The starting design is a nanobody that lies across the β-sheet of its target, small ribosomal subunit protein bS6 from Actinomycetota. Every structure and outcome described here is a computational prediction, and none has been tested at the bench.

Target sequence: MRRYEMMIIVTDTLEEEAAVAAFDRAKDILAQQGGTLLDEAWWGRRKLAYEINKRDFGYYGVLDFEGTSEAVAELERLLKISDDIVRFKTVRPEIRVRASA

Starting nanobody: QVQLQESGGGLVQPGGSLRLSCAASGFTSGNFGMSWVRQAPGEGREWVSRIGRGGSYIYYADSVKGRFTIARDNVKNTLYLLMDSLKSDDTAVYYCARLGVDLETMELFYYWGQGTQVTVSS

Backbone model:
Amino acid sequence: MRRYEMMIIVTDTLEEEAAVAAFDRAKDILAQQGGTLLDEAWWGRRKLAYEINKRDFGYYGVLDFEGTSEAVAELERLLKISDDIVRFKTVRPEIRVRASA
Amino acid sequence: QVQLQESGGGLVQPGGSLRLSCAASGFTSGNFGMSWVRQAPGEGREWVSRIGRGGSYIYYADSVKGRFTIARDNVKNTLYLLMDSLKSDDTAVYYCARLGVDLETMELFYYWGQGTQVTVSS
């Protein structure tokens, strides 16, 4: 088991309810592959740093989890073939802490 | 601005119970996972429990399984930790925590509050 972060961008052609459902399916896939979700965040619709598929916006979600490399590979494979997922990026993070304001 | 405020700590005898609360403001708590983290004097941080959006994906550290229960109320923007069968080893400052990301740098971090002291002694 290793720690991973995954950022997922869902197409802004969906309504937010459908977009968050696509994000939640990634969590289901992770669980099916034996991964353990440690944290999650849904940032909603945001301006992209650069244009993707002729769009300036997408829905941002983040998963923080533990899993095997095989679980990550299968999740990435399914995300790659999904029409709703514009981009994803998986990294192995160093966690930092900030005091609440 | 994100604010987390823990409460409900105190002095309790071994075997006793406490309920901690974390009042959240400055964000919609239903969009985020939430956690309880504790720090004993002279020790590092220990992640005690985690809960996902909508109350799913619950985790407990082995040291607290069967004794602690995490819950959230997204209407009140409040996270709870029900602690039963307390032991001296549970003495610590307890913090609630929420994942943050800097959307410009994609750097992850945690917000946490000022904490609430739990002391278990005979």

Residues are numbered sequentially along each chain, not by an antibody scheme, and all substitutions are in the binder. CDR1 makes backbone hydrogen bonds to the target strand bearing Glu40 and Trp42, with CDR2 alongside. CDR3 covers the sheet around target Met7, Tyr60 and Val62. Its far end and the neighbouring framework then pair with the backbone of the target's C-terminal stretch, from Arg96 to Ala101.

## Mutant 1: Y110V

Tyr110 in CDR3 hydrogen-bonds to target Asp39 and Asp64, while its backbone pairs with target Arg96 and Arg98. Y110V scores below the starting design and cannot be placed confidently. Valine keeps the backbone groups, so the likely loss is the long side chain that brings a hydroxyl to the carboxylates.

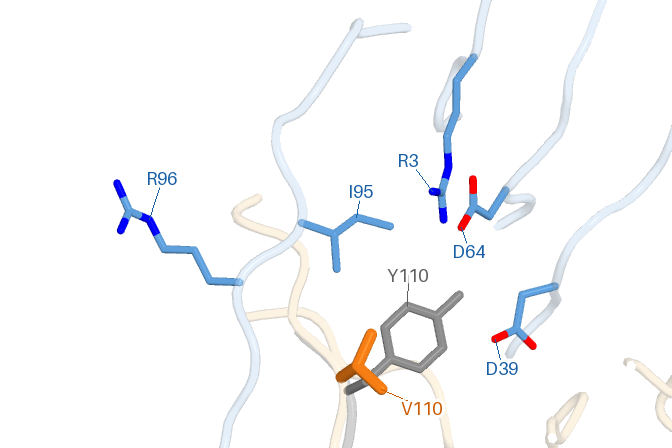
Y110V, with the old side chain in gray, the new one in orange, and target Arg3, Asp39, Asp64, Ile95 and Arg96 in blue. Here and below, any dashes link polar atoms that lie close in one sampled model; the discussion ignores those that don't recur across predictions.

## Mutant 2: G33Y, Y57Q, M106I, Y110H

Here Y110H is joined by substitutions at Gly33, which bonds to the backbone of target Glu40, at Tyr57, which rests on target Leu37, and at Met106, which covers target Met7 and Tyr60. The combination underperforms in silico. No reliable pose emerges, and the cost cannot be assigned to any one substitution.

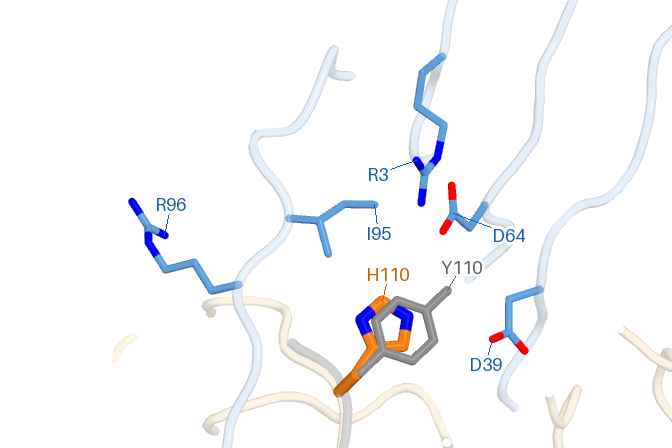
Y110H, laid onto the earlier design's pose, near target Asp39, Asp64 and Arg96.

## Mutant 3: G33A, R53K, V101I, M106E

Gly33 and Met106 change again, along with Arg53, which forms salt bridges to target Asp24 and Glu40, and Val101, which touches target Trp43. Together these substitutions are predicted to weaken binding. The placement is uncertain, and any of the four could be responsible.

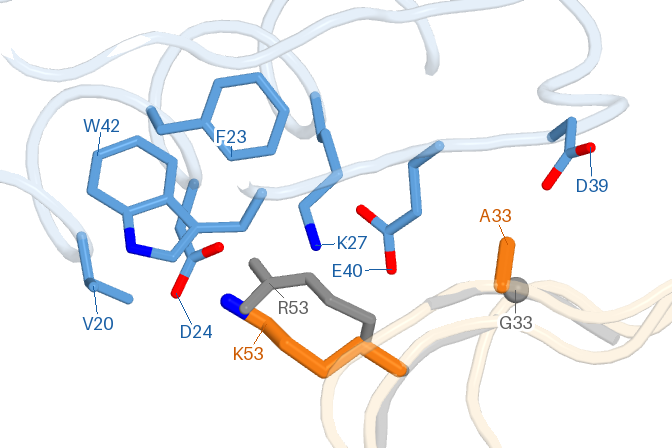
R53K and G33A beside target Asp24, Lys27, Asp39 and Glu40.

## Mutant 4: L99K

Leu99 in CDR3 sits against target Asp39 and Val62. Lysine here is predicted to diminish binding, and the model settles on no convincing pose. Despite the acidic residues nearby, burying a charge probably costs more than a salt bridge could repay.

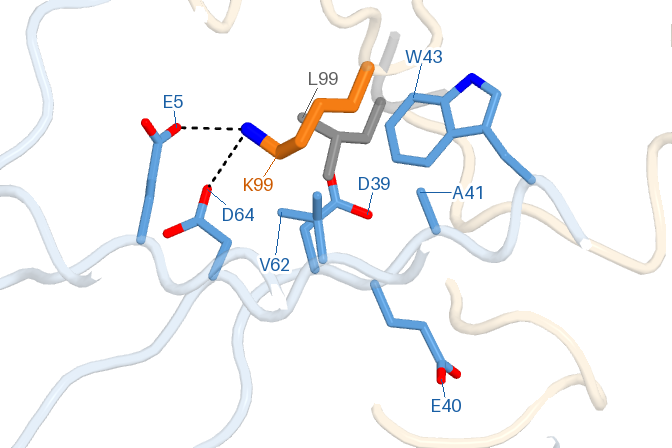
L99K among target Glu5, Asp39, Val62 and Asp64.

## Mutant 5: F32Y, G33P, S56R, M106R

Binder Phe32 lies against target Ala41 and Trp43, Gly33 bonds to target Glu40, and Met106 covers target Met7 and Tyr60, while Ser56 has no consistent partner. Replacing all four scores below the starting design, with no dependable pose. Proline lacks the amide hydrogen used in strand pairing, which makes G33P a suspect, though it is not isolated here.

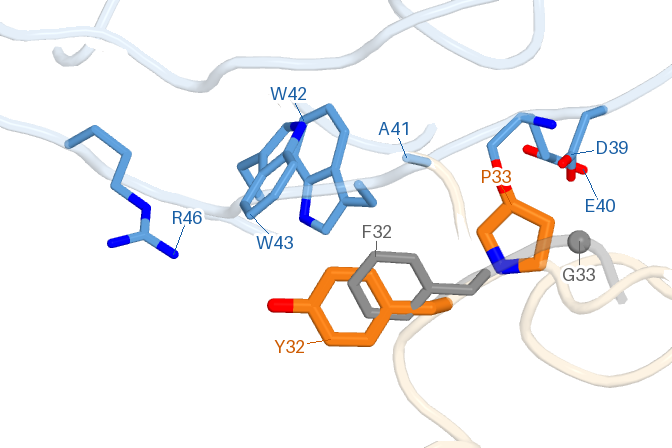
F32Y and G33P beside target Glu40, Ala41, Trp42 and Trp43.

## Mutant 6: R53I

Arg53 in CDR2 links target Asp24, on a helix, with target Glu40, on a strand, though it also comes close to the positive charge of target Lys27. R53I underperforms in silico and leaves the pose unresolved. Losing the salt bridges presumably outweighs any relief from repulsion.

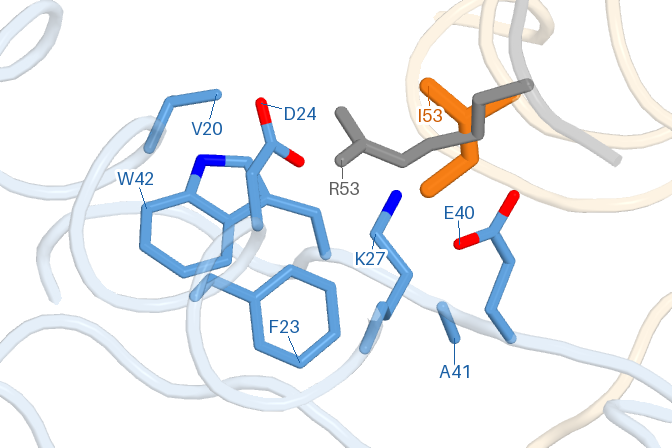
R53I with target Val20, Phe23, Asp24, Lys27 and Glu40.

## Mutant 7: V101L

Val101 in CDR3 leans on target Trp43. V101L outperforms the starting design in silico and is carried forward. Leucine keeps the tryptophan contact, and binder Leu99 now meets target Ala41. The longer side chain may fill this hydrophobic patch more snugly.

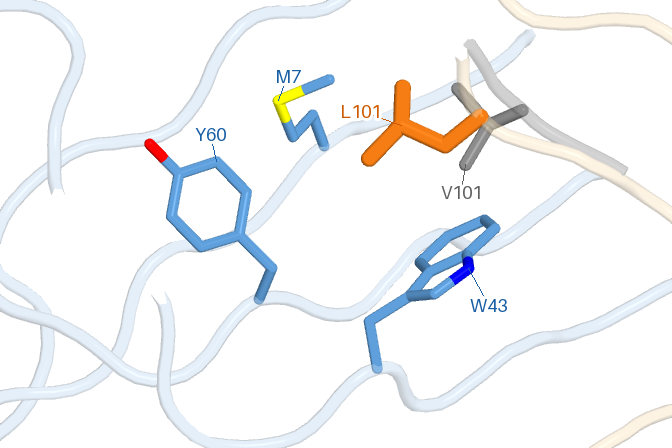
V101L against target Met7, Trp43 and Tyr60.

## Mutant 8: Y110G

Y110G removes the side chain that hydrogen-bonds to target Asp39 and Asp64. It scores below the best design so far and, like the valine mutant, has no trustworthy pose. Both results suggest that backbone pairing alone is not enough here, and glycine may also loosen the strand.

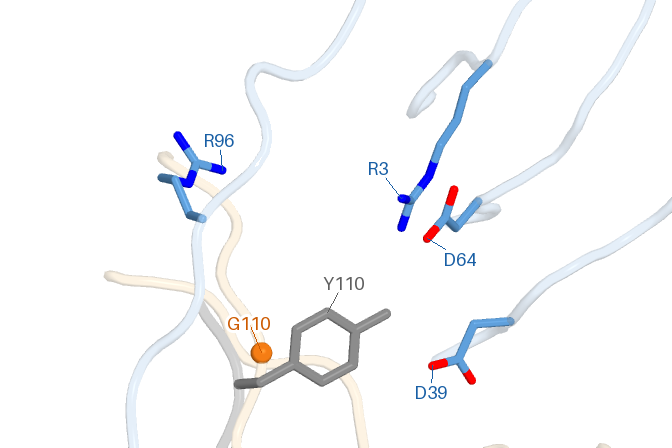
Y110G near target Arg3, Asp39, Asp64 and Arg96.

## Mutant 9: L99V

Binder Leu99 now rests on target Ala41. Shortening it to valine is predicted to weaken binding. Val99 only grazes target Asp39, Glu40, Ala41 and Trp43. Taken with L99K, this suggests that the position needs both a nonpolar side chain and enough length to reach the sheet.

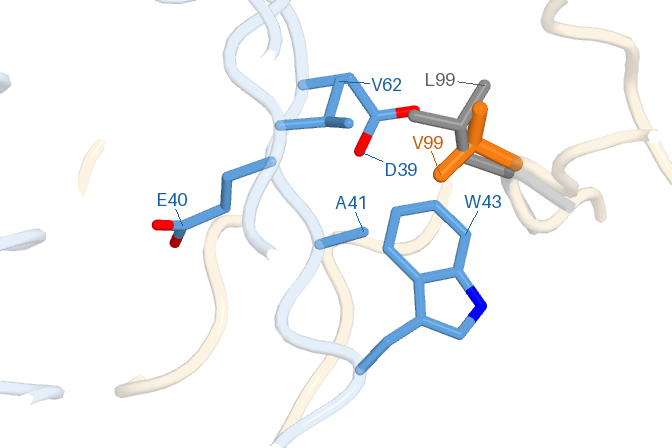
L99V over target Asp39, Glu40, Ala41, Trp43 and Val62.

## Mutant 10: R53Y

R53Y puts an aromatic ring in place of the arginine that pairs with target Asp24 and Glu40. The mutant scores far below the best design so far, and its placement is unreliable. Like isoleucine, tyrosine is uncharged, and bulk apparently cannot stand in for the salt bridges.

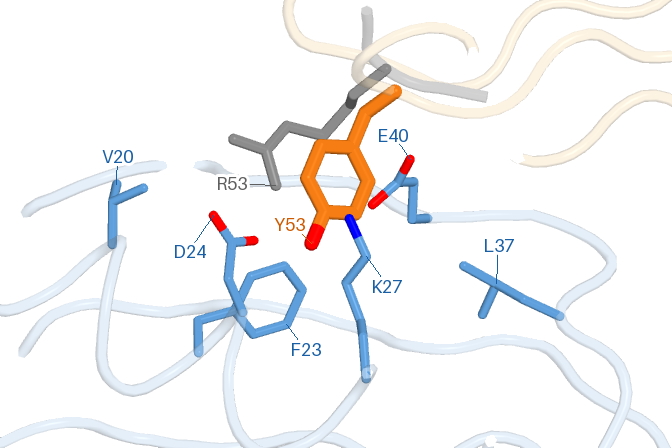
R53Y, laid onto the earlier design's pose, near target Asp24, Lys27 and Glu40.

## Mutant 11: N31V

Asn31 in CDR1 lies against target Trp42 and pairs with its backbone. N31V is predicted to diminish binding sharply. There is no firm pose to inspect, but a β-branched residue may disfavor the loop conformation that this pairing needs.

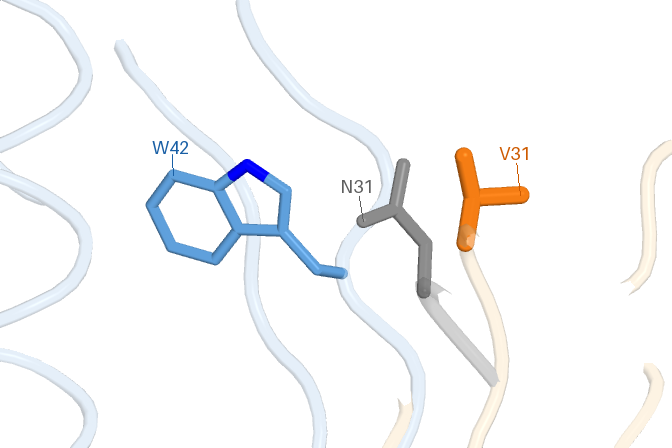
N31V next to target Trp42.

## Mutant 12: M106E

Met106 in CDR3 makes nonpolar contact with target Met7 and Tyr60. M106E is predicted to boost binding and is kept alongside V101L. Glutamate gives up target Tyr60, still touches Met7 and adds a salt bridge to Arg87, the likely source of the gain. Binder Leu103 also picks up target Arg46. The same substitution was part of mutant 3, which shows how a poor combination can hide a useful member.

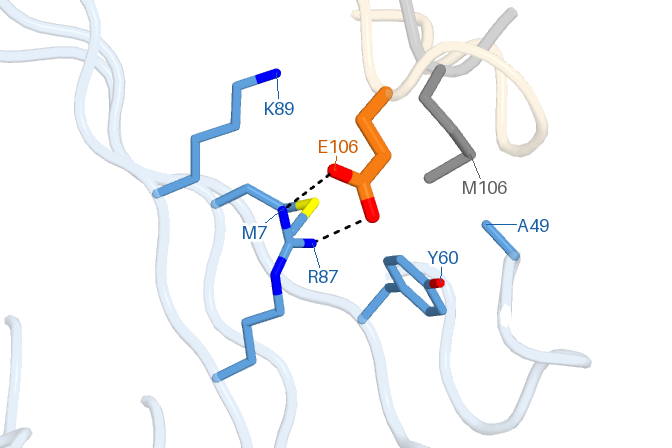
M106E with target Met7, Tyr60, Arg87 and Lys89.

## Mutant 13: L103F

Leu103 in CDR3 contacts target Arg46 and Tyr60. L103F scores about level with the best design so far and is not kept. The ring retains those partners and reaches target Trp43, but the added contact brings no evident benefit.

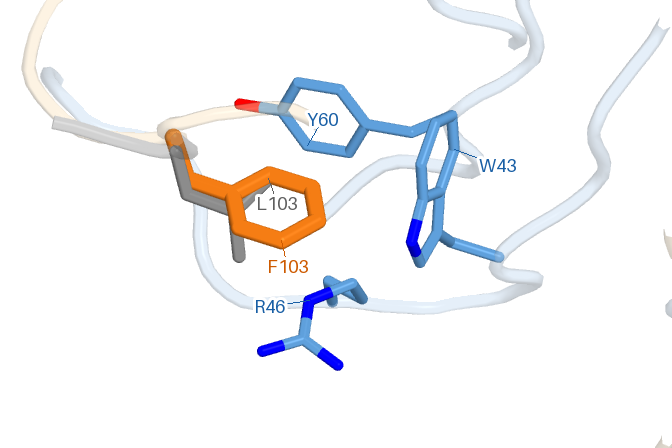
L103F against target Trp43, Arg46 and Tyr60.

## Mutant 14: E106G

Binder Glu106 touches target Met7 and pairs with target Arg87. With glycine in its place, the design underperforms by a wide margin in silico. The position no longer holds any lasting contact, which supports a role for the glutamate side chain, although extra loop flexibility could contribute.

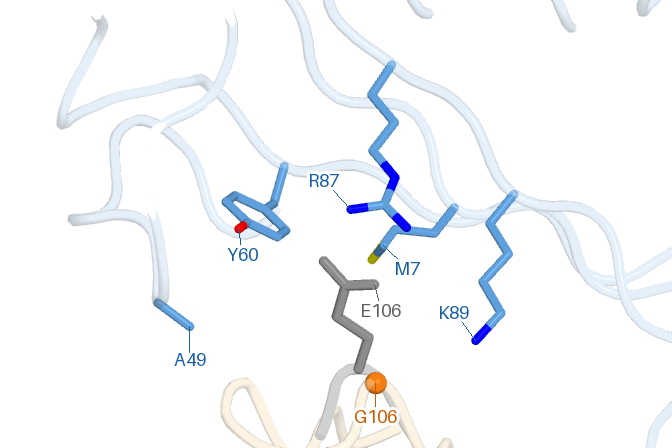
E106G near target Met7, Tyr60, Arg87 and Lys89.

## Mutant 15: G33A

G33A, now on its own, adds a methyl group where CDR1 bonds to the backbone of target Glu40. It is predicted to weaken binding greatly. The hydrogen bond survives, Ala33 touches target Asp39 and Glu40, and binder Trp47 and Tyr110 gain contacts with target Ile95 and Arg3, respectively. However, binder Asn31 loses its packing against target Trp42, as does binder Tyr57 against target Leu38 and Glu40. The methyl seems to act as a wedge, shifting the neighbouring loops.

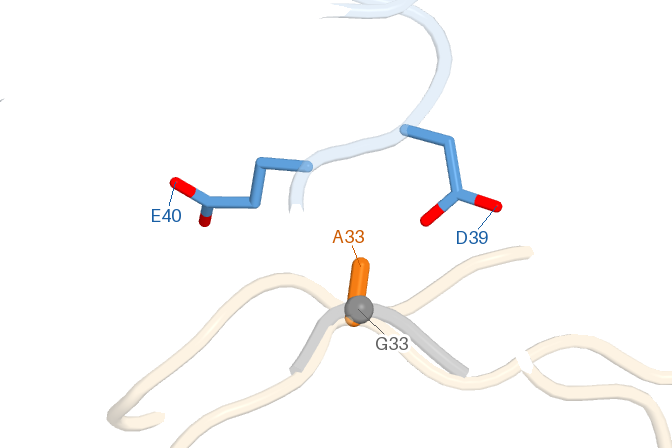
G33A beside target Asp39 and Glu40.

## Mutant 16: Y111R

Tyr111 in CDR3 only brushes target Arg98, Ala99 and Ser100. Y111R leaves predicted binding essentially unchanged and is not retained. The arginine is similarly peripheral, which probably explains the tolerance. Elsewhere, binder Arg50 trades its contacts with target Leu38 for a salt bridge to target Asp39.

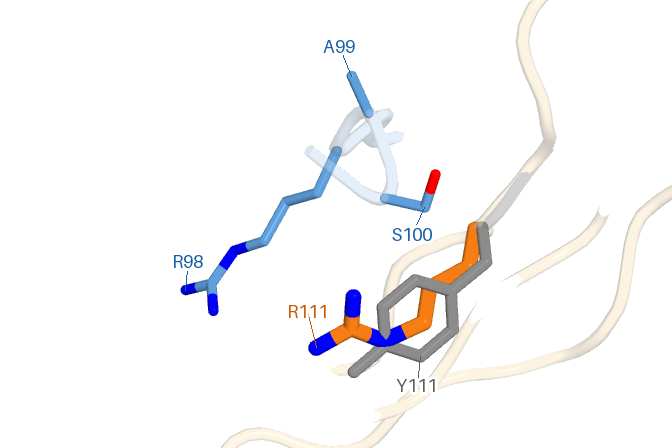
Y111R alongside target Arg98, Ala99 and Ser100.

## Mutant 17: G54D, Y57F, L103F, F109Y

In CDR2, Gly54 has no regular partner, while Tyr57 lies along target Leu37 to Glu40 and hydrogen-bonds to the Glu40 backbone. In CDR3, Leu103 touches target Arg46 and Tyr60, and Phe109 touches target Arg96 and Arg98. This mutant scores above the best design so far, and all four substitutions are carried forward.

Asp54 still has no regular partner, and Phe57 keeps the packing without the hydrogen bond. Phe103 adds target Trp43, while Tyr109 retains only target Arg98. These contacts do not readily explain the gain. L103F alone made little difference, so the credit stays with the group.

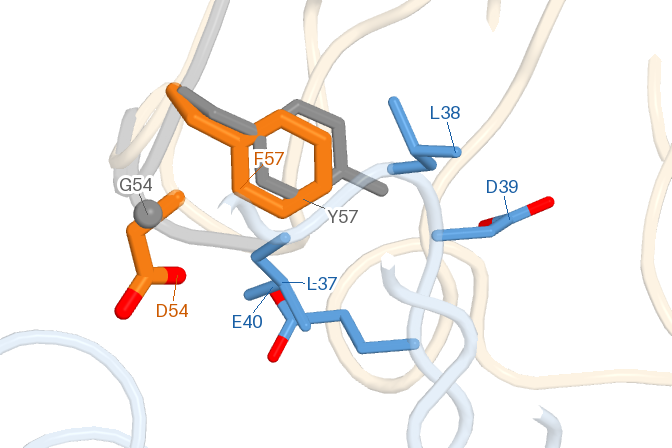
Y57F and G54D with target Leu37, Leu38, Asp39 and Glu40.

## Mutant 18: G52K

Gly52 in CDR2 makes only glancing contact with target Glu40. G52K is predicted to diminish binding. The lysine merely skims target Leu37 and Glu40, while binder Arg53 loses its salt bridge to that glutamate. Binder Ile58 also replaces Phe57 against target Leu37 and Leu38. A long side chain here appears to rearrange the loop at its neighbours' expense.

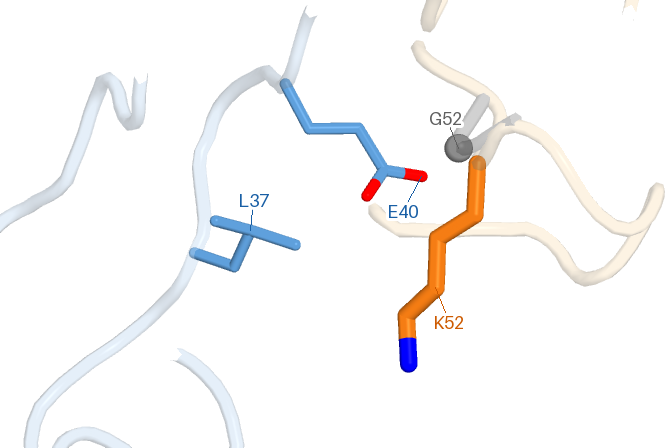
G52K near target Leu37 and Glu40.

## Mutant 19: L101I

By now binder Leu101 contacts target Met7, Trp43 and Tyr60. L101I scores on a par with the best design so far, so leucine stays. Isoleucine keeps only target Trp43, and binder Leu99 loses its packing against target Glu40. The contacts do not show why this thinner packing is tolerated.

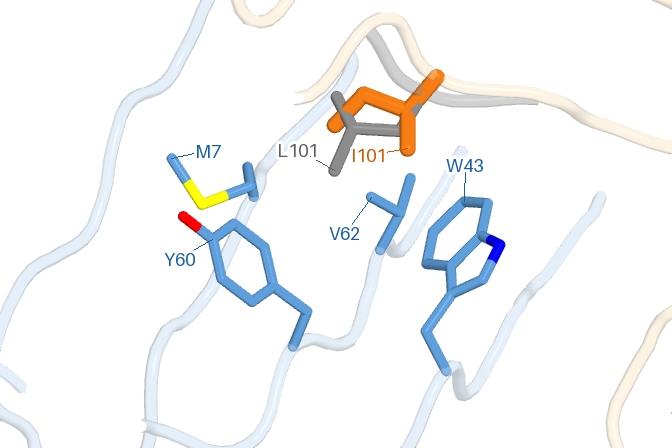
L101I with target Met7, Trp43, Tyr60 and Val62.

## The final design and what the target favors

The best design overall is mutant 17, which carries G54D, Y57F, V101L, L103F, M106E and F109Y. It scores far above the start, and its interface is predicted with moderate confidence.

Final nanobody: QVQLQESGGGLVQPGGSLRLSCAASGFTSGNFGMSWVRQAPGEGREWVSRIGRDGSFIYYADSVKGRFTIARDNVKNTLYLLMDSLKSDDTAVYYCARLGLDFETEELYYYWGQGTQVTVSS

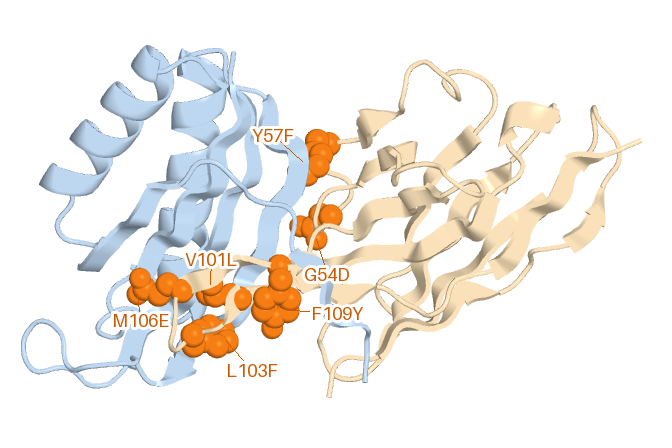
The whole final complex, with the target in pale blue, the binder in pale orange and the side chains that differ from the start as orange spheres.

The predictions favor a binder that pairs with the target's backbone in two regions: binder residues 31 and 33 along target Trp42 and Glu40, and binder Tyr110 and Trp112 along target Arg96 to Ser100. Between them, the sheet is best covered by nonpolar side chains with sufficient reach: leucine at binder position 99, leucine or isoleucine at 101, and leucine or phenylalanine at 103. The final design also keeps an aromatic ring at 57 along target Leu37 to Glu40.

Around that core, the predictions favor matched polar partners: arginine at 53 for target Asp24 and Glu40, tyrosine at 110 for target Asp39 and Asp64, and glutamate at 106 for target Arg87 and, in the final model, Lys89. Position 111 is peripheral and accepts tyrosine or arginine. The changes to avoid, as modelled, are an uncharged residue at 53, lysine or valine at 99, valine at 31, cutting back the side chain at 106 or 110, and adding bulk at binder Gly33 or Gly52, where the loops approach the target strand.